Engineer: The target is a HAD superfamily hydrolase from Streptococcus anginosus.

Target sequence: MLYPDCKQVLKTLHQHYKIGIIANQLPNLQARLGRFGIDSWIDLVISSADVGLAKPDLAIFELALQQANCLAEGAVMIGDRLDNDILPAKQLGMQTIWIRQGFSHLNHVTNPAEAPDWTVDNLTEILEILG

Starting minibinder sequence: SFSFFIKSKKEQLKILEKSPEKLAKILKRVLKLSKETFNNIFSFLIKEATEKQLKNLKKALKIVAKEYYDDLSDEVKKFIKQ

This is the structural model for those sequences.
Amino acid sequence: MLYPDCKQVLKTLHQHYKIGIIANQLPNLQARLGRFGIDSWIDLVISSADVGLAKPDLAIFELALQQANCLAEGAVMIGDRLDNDILPAKQLGMQTIWIRQGFSHLNHVTNPAEAPDWTVDNLTEILEILG
Amino acid sequence: SFSFFIKSKKEQLKILEKSPEKLAKILKRVLKLSKETFNNIFSFLIKEATEKQLKNLKKALKIVAKEYYDDLSDEVKKFIKQ
């Protein structure tokens, strides 16, 4: 199930950005995106099931940047897991937006060099940052 | 759970406004990771950047060339010499 407002946020961001997804262990990810009605706004999909690399291994992020022909410093990682999404992306030099949902409110940043660039509580706040 | 990776065209072009030394550091990292990715990014940058941004890119690539000249493509080498 998608986060609230996911379709509207993706549609709005896609007007100005190319959007990629990096996901662990989601077979048939492209078909899932189609069933949710969001595949037309996603320009790149990398699933650990397809490439044999998984988050938080830097290699899957590097593969995504390579396929996107993108410098890490020109990309923003948006994720809900500090350990799997935010920390690896920061290590590569990407900007980071941490979405605090569910169990993520129990986590906290202990290393200032690993702090996300932004923290939001819902997807619509991302539009204030990037929109 | 999904994680989003967003490629911003404007963010990529903004990197050309960093100091030549900082830009060279970024470009060296990409070159060491993948020549293919480096060359594709270079092609995008020369097509989309302003003349001012291209002058800065040239300065940064001259710095990269001091250490990694043989890893640079002929297209990049020609750009540096223009």

All structures here are computed, and their implications for binding are predictions that no experiment has checked.

The first trial combines I6Y in the binder's strand with S8I in the following loop. What happens?

Analyst: The starting design has no reliable pose, so neither old residue has known partners. The pair is predicted to be damaging. The mutant's placement is also uncertain, leaving no contacts to explain why, and the starting design remains the parent sequence.

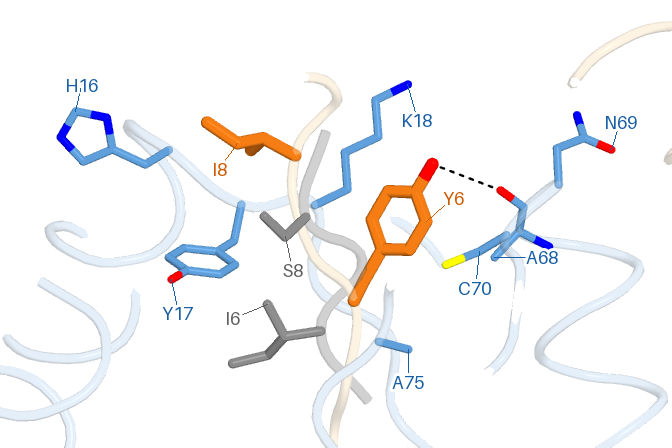
Binder mutations I6Y and S8I near target Y17, K18 and C70, with old side chains in gray, new ones in orange and target residues in blue. Throughout, dashed lines are the polar contacts of just the one model drawn; the text follows the consensus of the predictions, so the two can differ.

Engineer: What about I6T together with Q12V in the first helix, again without known contacts?

Analyst: This combination is predicted to be damaging too, and is dropped. There is still no dependable pose, and the effects of the two mutations cannot be separated.

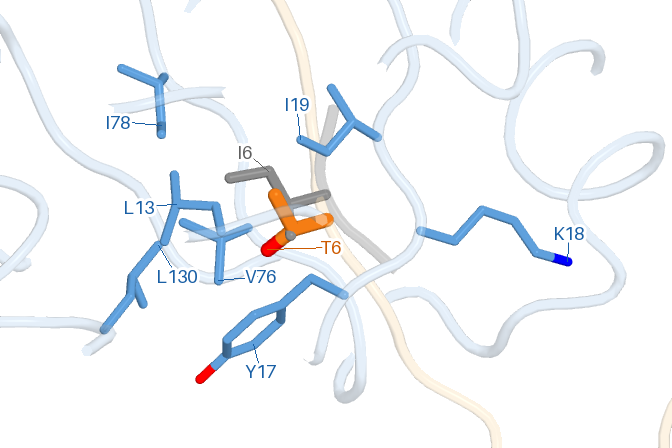
Binder mutation I6T near target Y17, V76 and I78.

Engineer: S34V puts a hydrophobic side chain on a binder loop, where the serine has no established partner. Does it matter?

Analyst: It is predicted to be tolerated, with essentially no change. The binder's position stays unresolved, and the parent sequence keeps its serine.

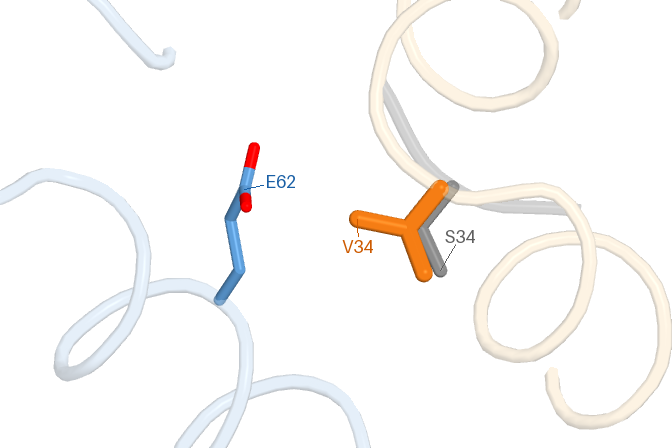
Binder mutation S34V near target E62, with the old binder superimposed on the new pose.

Engineer: Next come S8D in the loop and I15V in the first helix, two residues whose contacts are unknown.

Analyst: Together they are predicted to be strongly advantageous, and a defined pose emerges. Binder D8 rests against target Y17 and forms a backbone hydrogen bond with target G74, while binder V15 packs against target L71 and E73. These contacts may help seat the strand and helix together, though neither mutation can take the credit alone. Both enter the parent sequence.

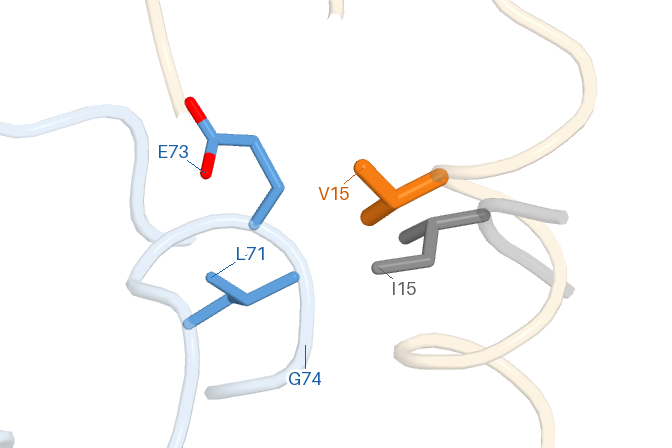
Binder mutation I15V beside target L71, E73 and G74.

Engineer: At the binder's N-terminus, S1 only grazes target D80. How does S1K fare?

Analyst: It is predicted to be severely damaging, and the pose becomes unreliable again. Lysine might be expected to pair with an aspartate, so the contacts offer no explanation. S1 stays.

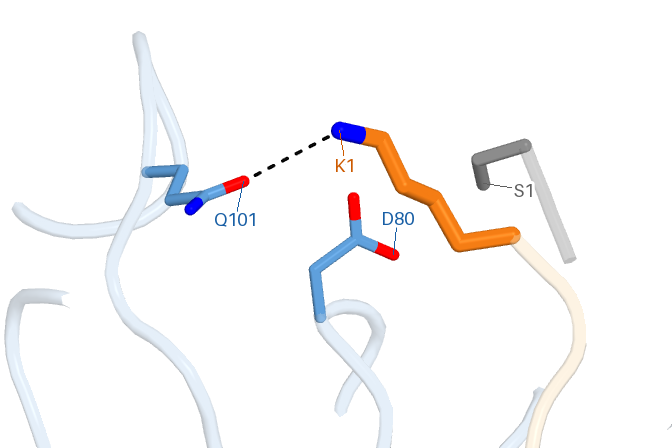
Binder mutation S1K near target D80 and Q101.

Engineer: Binder I6 packs against target Y17, V76, I78 and L130, and its backbone hydrogen-bonds to V76. What does I6F do?

Analyst: The larger side chain is predicted to be damaging. It keeps the backbone bond and touches target L13, Y17, I19 and I78, but no longer packs against V76 or L130. Nearby, binder F4 loses its packing with target I19 and I78. The ring probably fits this site less well and disturbs its neighbor, so isoleucine is retained.

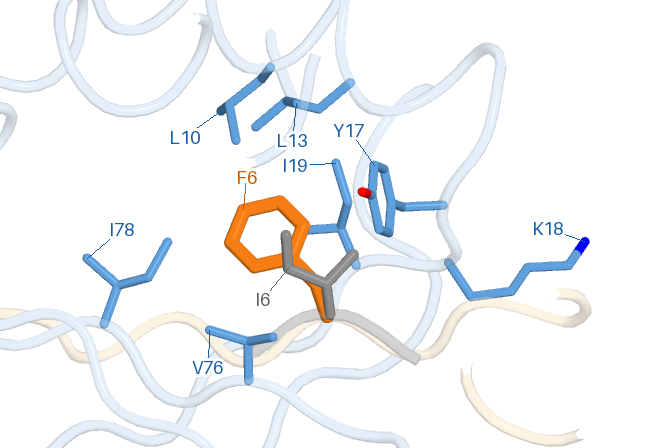
Binder mutation I6F among target L13, Y17, I19 and I78.

Engineer: On the same strand, F4 sits among target L10, I19, I21 and I78, with a backbone hydrogen bond to I78. And F4Q?

Analyst: That mutation is predicted to be highly damaging and is discarded. Glutamine only brushes target I19, G20, I21, V76 and M77, and the backbone bond disappears. A polar amide is likely a poor substitute for a ring in such hydrophobic surroundings, because burying it costs hydrogen bonds to water.

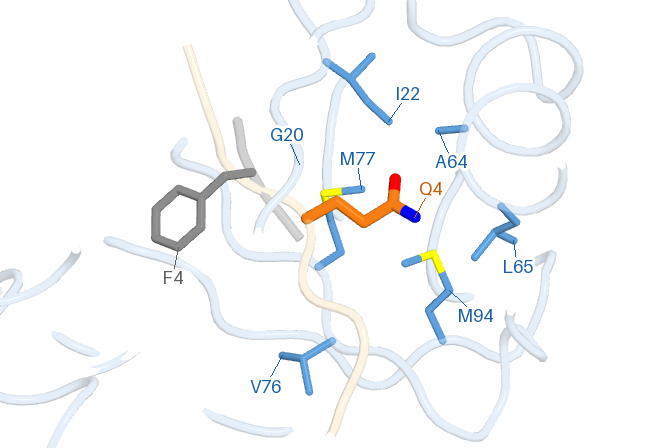
Binder mutation F4Q near target G20, V76 and M77.

Engineer: Binder K7 pairs its backbone with target K18, packs against K18 and C70, and hydrogen-bonds to the backbones of target A68 and N69. What comes of K7F?

Analyst: K7F is predicted to be advantageous and joins the parent sequence. The backbone pairing survives, and the ring lies against target K18, A68, C70 and A75. Binder Q12 also gains a hydrogen bond to the backbone of target G74, while binder D8 loses its own. Covering these small, largely nonpolar residues appears to be worth more than the lysine's hydrogen bonds.

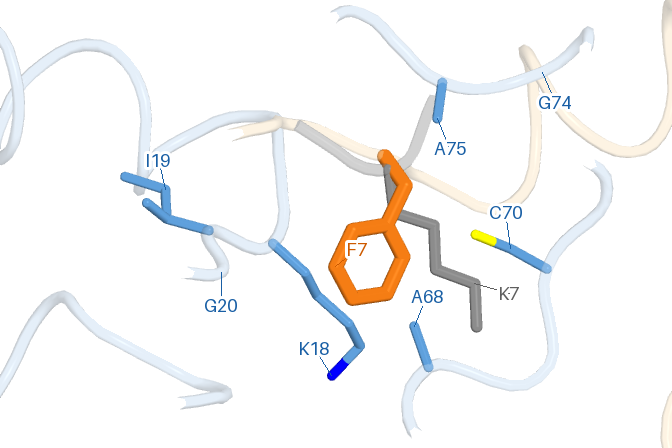
Binder mutation K7F beside target K18, A68, C70 and A75.

Engineer: The next trial pairs F4Y with N40L. F4 now touches target L10, L13, I19, I21, I78 and L123, while N40, in the binder's third helix, packs against and hydrogen-bonds to target N69.

Analyst: The prediction is that they are severely damaging, so neither is kept. Y4 holds the backbone bond to target I78 but packs only against L10 and I21. L40 still touches target N69 without the hydrogen bond. A hydroxyl in a hydrophobic pocket could be responsible, as could the lost polar contact, or both.

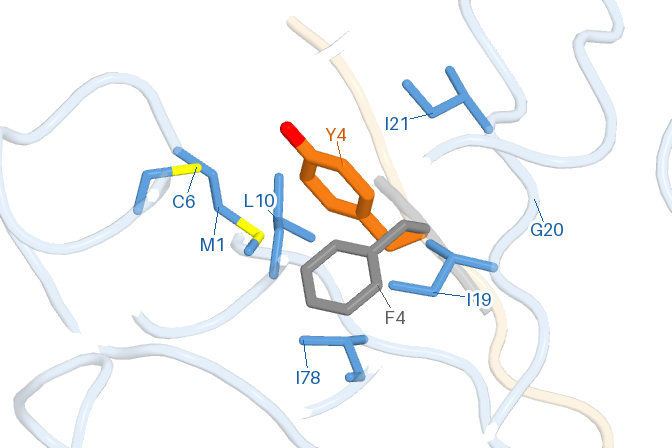
Binder mutation F4Y among target L10, I19, I21 and I78.

Engineer: Just before the strand, binder F2 contacts target L2, I21 and A23. What is the effect of F2I?

Analyst: It is predicted to be damaging. Isoleucine makes only glancing contact with a different patch, including target C6, I78 and D80, and binder I6 loses its packing against target I78. The ring may help position the start of the strand, and it remains in the parent sequence.

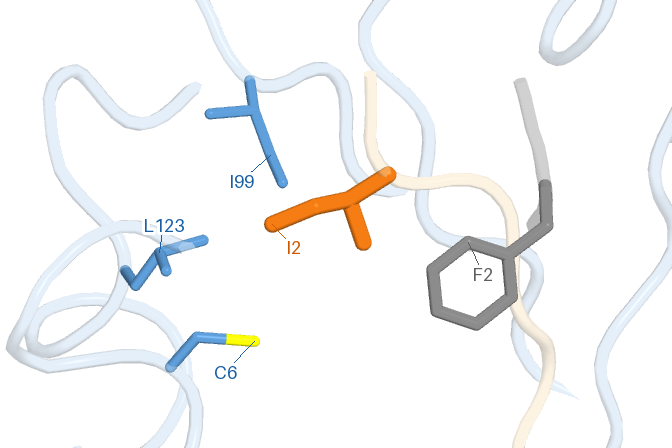
Binder mutation F2I near target C6, I99 and L123, with the old binder superimposed on the new pose.

Engineer: Binder S3 hydrogen-bonds to target K55 and D85 and to the backbone of I22, besides pairing its own backbone with I22. How about S3V?

Analyst: Valine is predicted to be very damaging here, so serine stays. The backbone pairing persists, and V3 packs against target I22, K55, M77, G79 and D85, but the hydroxyl's hydrogen bonds are gone. Although valine generally suits strands, it probably crowds two charged groups while giving them no polar partner.

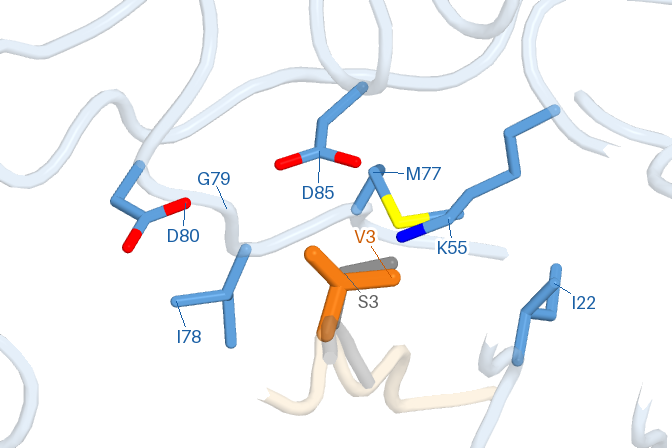
Binder mutation S3V beside target I22, K55 and D85.

Engineer: Now take S1H with F7N. In this parent sequence, S1 hydrogen-bonds to target D80, and F7 covers target K18, A68, C70 and A75.

Analyst: Jointly they are predicted to be heavily damaging, and both are set aside. H1 keeps a hydrogen bond to target D80 and adds packing there. N7 keeps the backbone pairing with target K18 but packs only against C70. Losing the ring's coverage is a plausible cause, though the histidine may contribute.

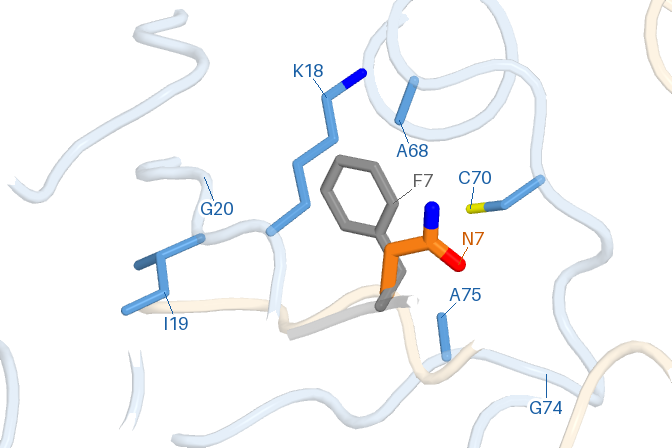
Binder mutation F7N near target K18, A68, C70 and A75.

Engineer: What if F4L and F7Q replace both the ring in the pocket around target I21 and the ring over target A68 and A75?

Analyst: The double mutation is predicted to be damaging and is not carried forward. Both backbone pairings hold. L4 touches target L10, I21 and I78 but no longer L13, I19 or L123. Q7 hydrogen-bonds to the backbone of target A68 and packs only against C70. Reduced hydrophobic coverage at either position could account for the result.

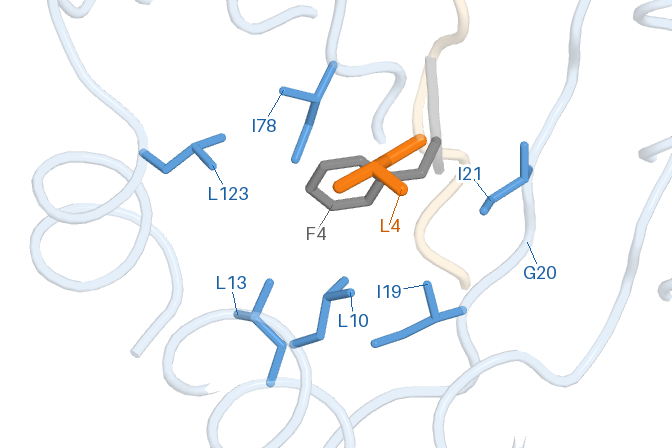
Binder mutation F4L among target L10, L13, I21 and I78.

Engineer: E36, in the binder's third helix, has no persistent contact with the target. What does E36D change?

Analyst: Very little, as it is predicted to be tolerated. Aspartate preserves the charge and likewise finds no stable partner, which would explain the neutral result. The parent sequence is unchanged.

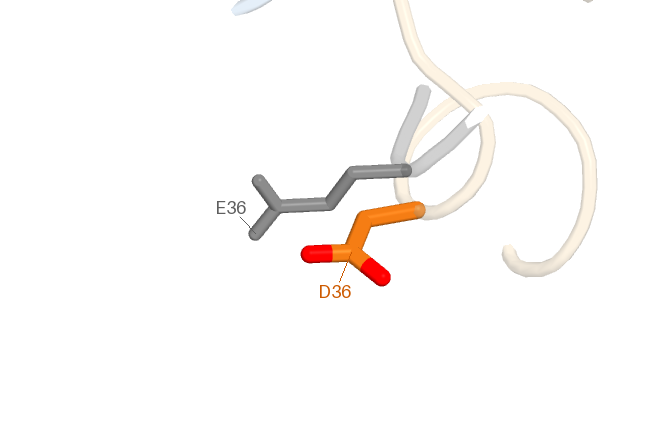
Binder mutation E36D, with no target residue close enough to be drawn.

Engineer: Binder Q12 lies against target C70, L71 and G74 and hydrogen-bonds to the backbones of L71 and G74. How does Q12I turn out?

Analyst: It is predicted to be strongly damaging, and glutamine is kept. Isoleucine still touches target C70 and L71 but cannot supply those hydrogen bonds. Binder E11 also loses contact with target G74, and binder V15 with target E73. The amide seems to fasten the first helix to this target loop.

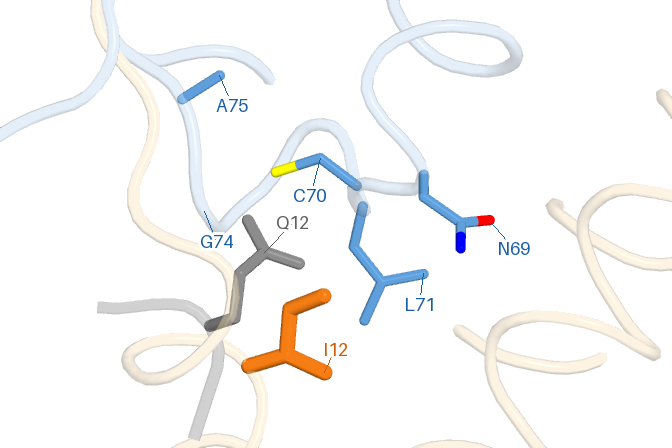
Binder mutation Q12I beside target C70, L71 and G74.

Engineer: Its neighbor on the binder, E11, touches only target G74. What about E11M?

Analyst: Methionine is predicted to be highly advantageous and becomes part of the parent sequence. It reaches target Y17, A75 and V76 as well as G74, and binder I6 gains contact with target I19. A flexible, nonpolar side chain can probably settle onto this hydrophobic patch, where a carboxylate would be costly to bury.

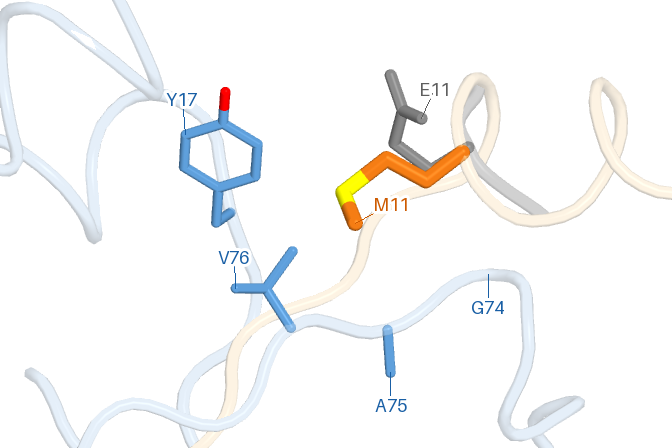
Binder mutation E11M beside target Y17, G74, A75 and V76.

Engineer: Binder I6 now packs against target Y17, I19, V76, I78 and L130. What happens with I6V?

Analyst: This is predicted to be tolerated, with no clear gain or loss, so I6 stays. Valine gives up packing with target I19 and V76 but retains Y17, I78, L130 and the backbone bond to V76. Given the phenylalanine result, a compact, branched hydrophobic side chain appears to be what fits.

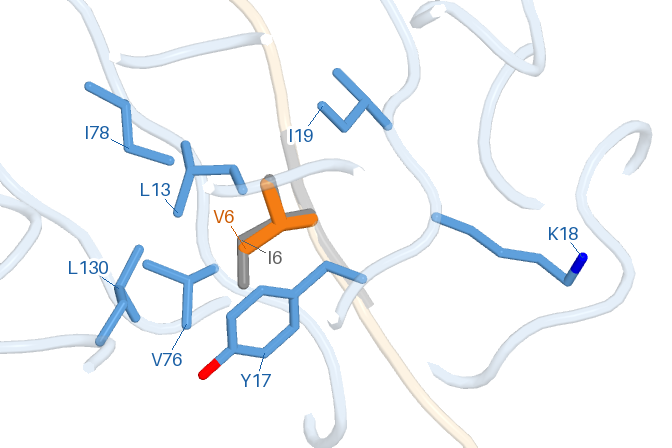
Binder mutation I6V among target Y17, I78 and L130.

Engineer: Binder F5 pairs its backbone with target G20 and packs against G20, I22, A64, A68, M77 and M94. What does F5A do?

Analyst: The truncation is predicted to be damaging and is rejected. Only the backbone pairing remains at that position. Binder S3 also loses its backbone bond to target I22, and binder F4 its contact with target I21, despite new contacts at binder F2. The ring likely fills the space over the target's glycine and steadies the strand.

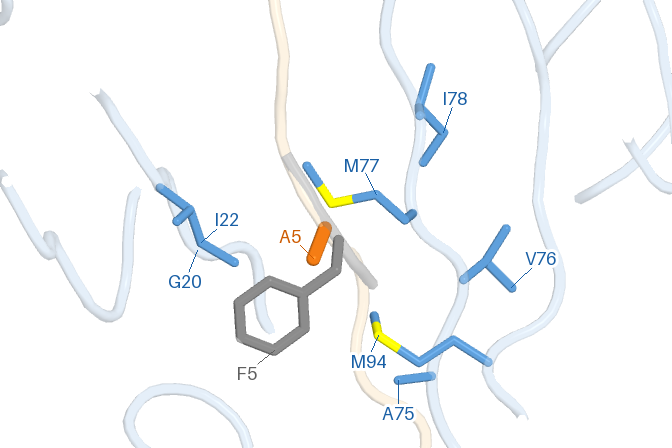
Binder mutation F5A near target G20, I22, M77 and M94.

Engineer: Which design comes out best overall?

Analyst: The one carrying K7F, S8D, E11M and I15V. It has a confidently modeled interface and is predicted to bind far better than the start.

Final sequence: SFSFFIFDKKMQLKVLEKSPEKLAKILKRVLKLSKETFNNIFSFLIKEATEKQLKNLKKALKIVAKEYYDDLSDEVKKFIKQ

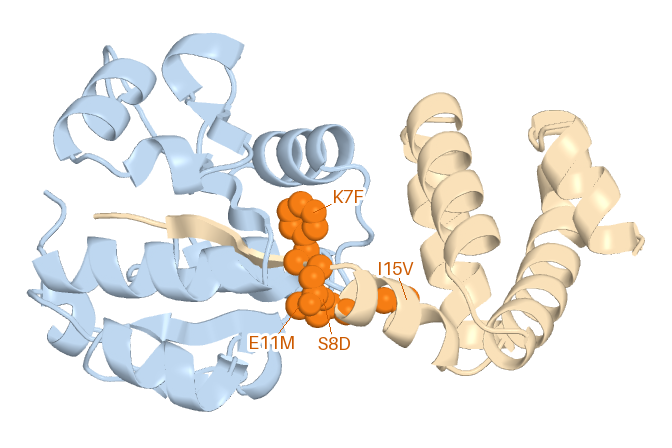
The whole final complex, with the target in pale blue, the binder in pale orange and side chains that differ from the start as orange spheres.

Engineer: So what does this target want from a binder?

Analyst: The predictions favor a strand, binder residues 3 to 7, whose backbone pairs with target K18, G20 and I22 on one side and V76 and I78 on the other. Along it, they favor a small hydroxyl at position 3 for target K55 and D85, phenylalanine at 4, 5 and 7 for the hydrophobic surfaces, and isoleucine or valine at 6. Ahead of the strand, S1 and F2 are preferred to the alternatives tried.

In the binder's first helix, methionine at 11 suits the patch around target Y17 and V76, and glutamine at 12 satisfies the backbone of target L71 and G74. Binder D8 and V15 are supported only as a pair. Further modeled contacts include a salt bridge from binder R29 to target E73 and a hydrogen bond from binder N40 to target N69, though neither is tested in isolation.

The predictions argue against polar or smaller replacements for the strand's rings, a bulky ring at 6, lysine at 1, and hydrophobic substitutions that remove the hydrogen bonds at 3 or 12.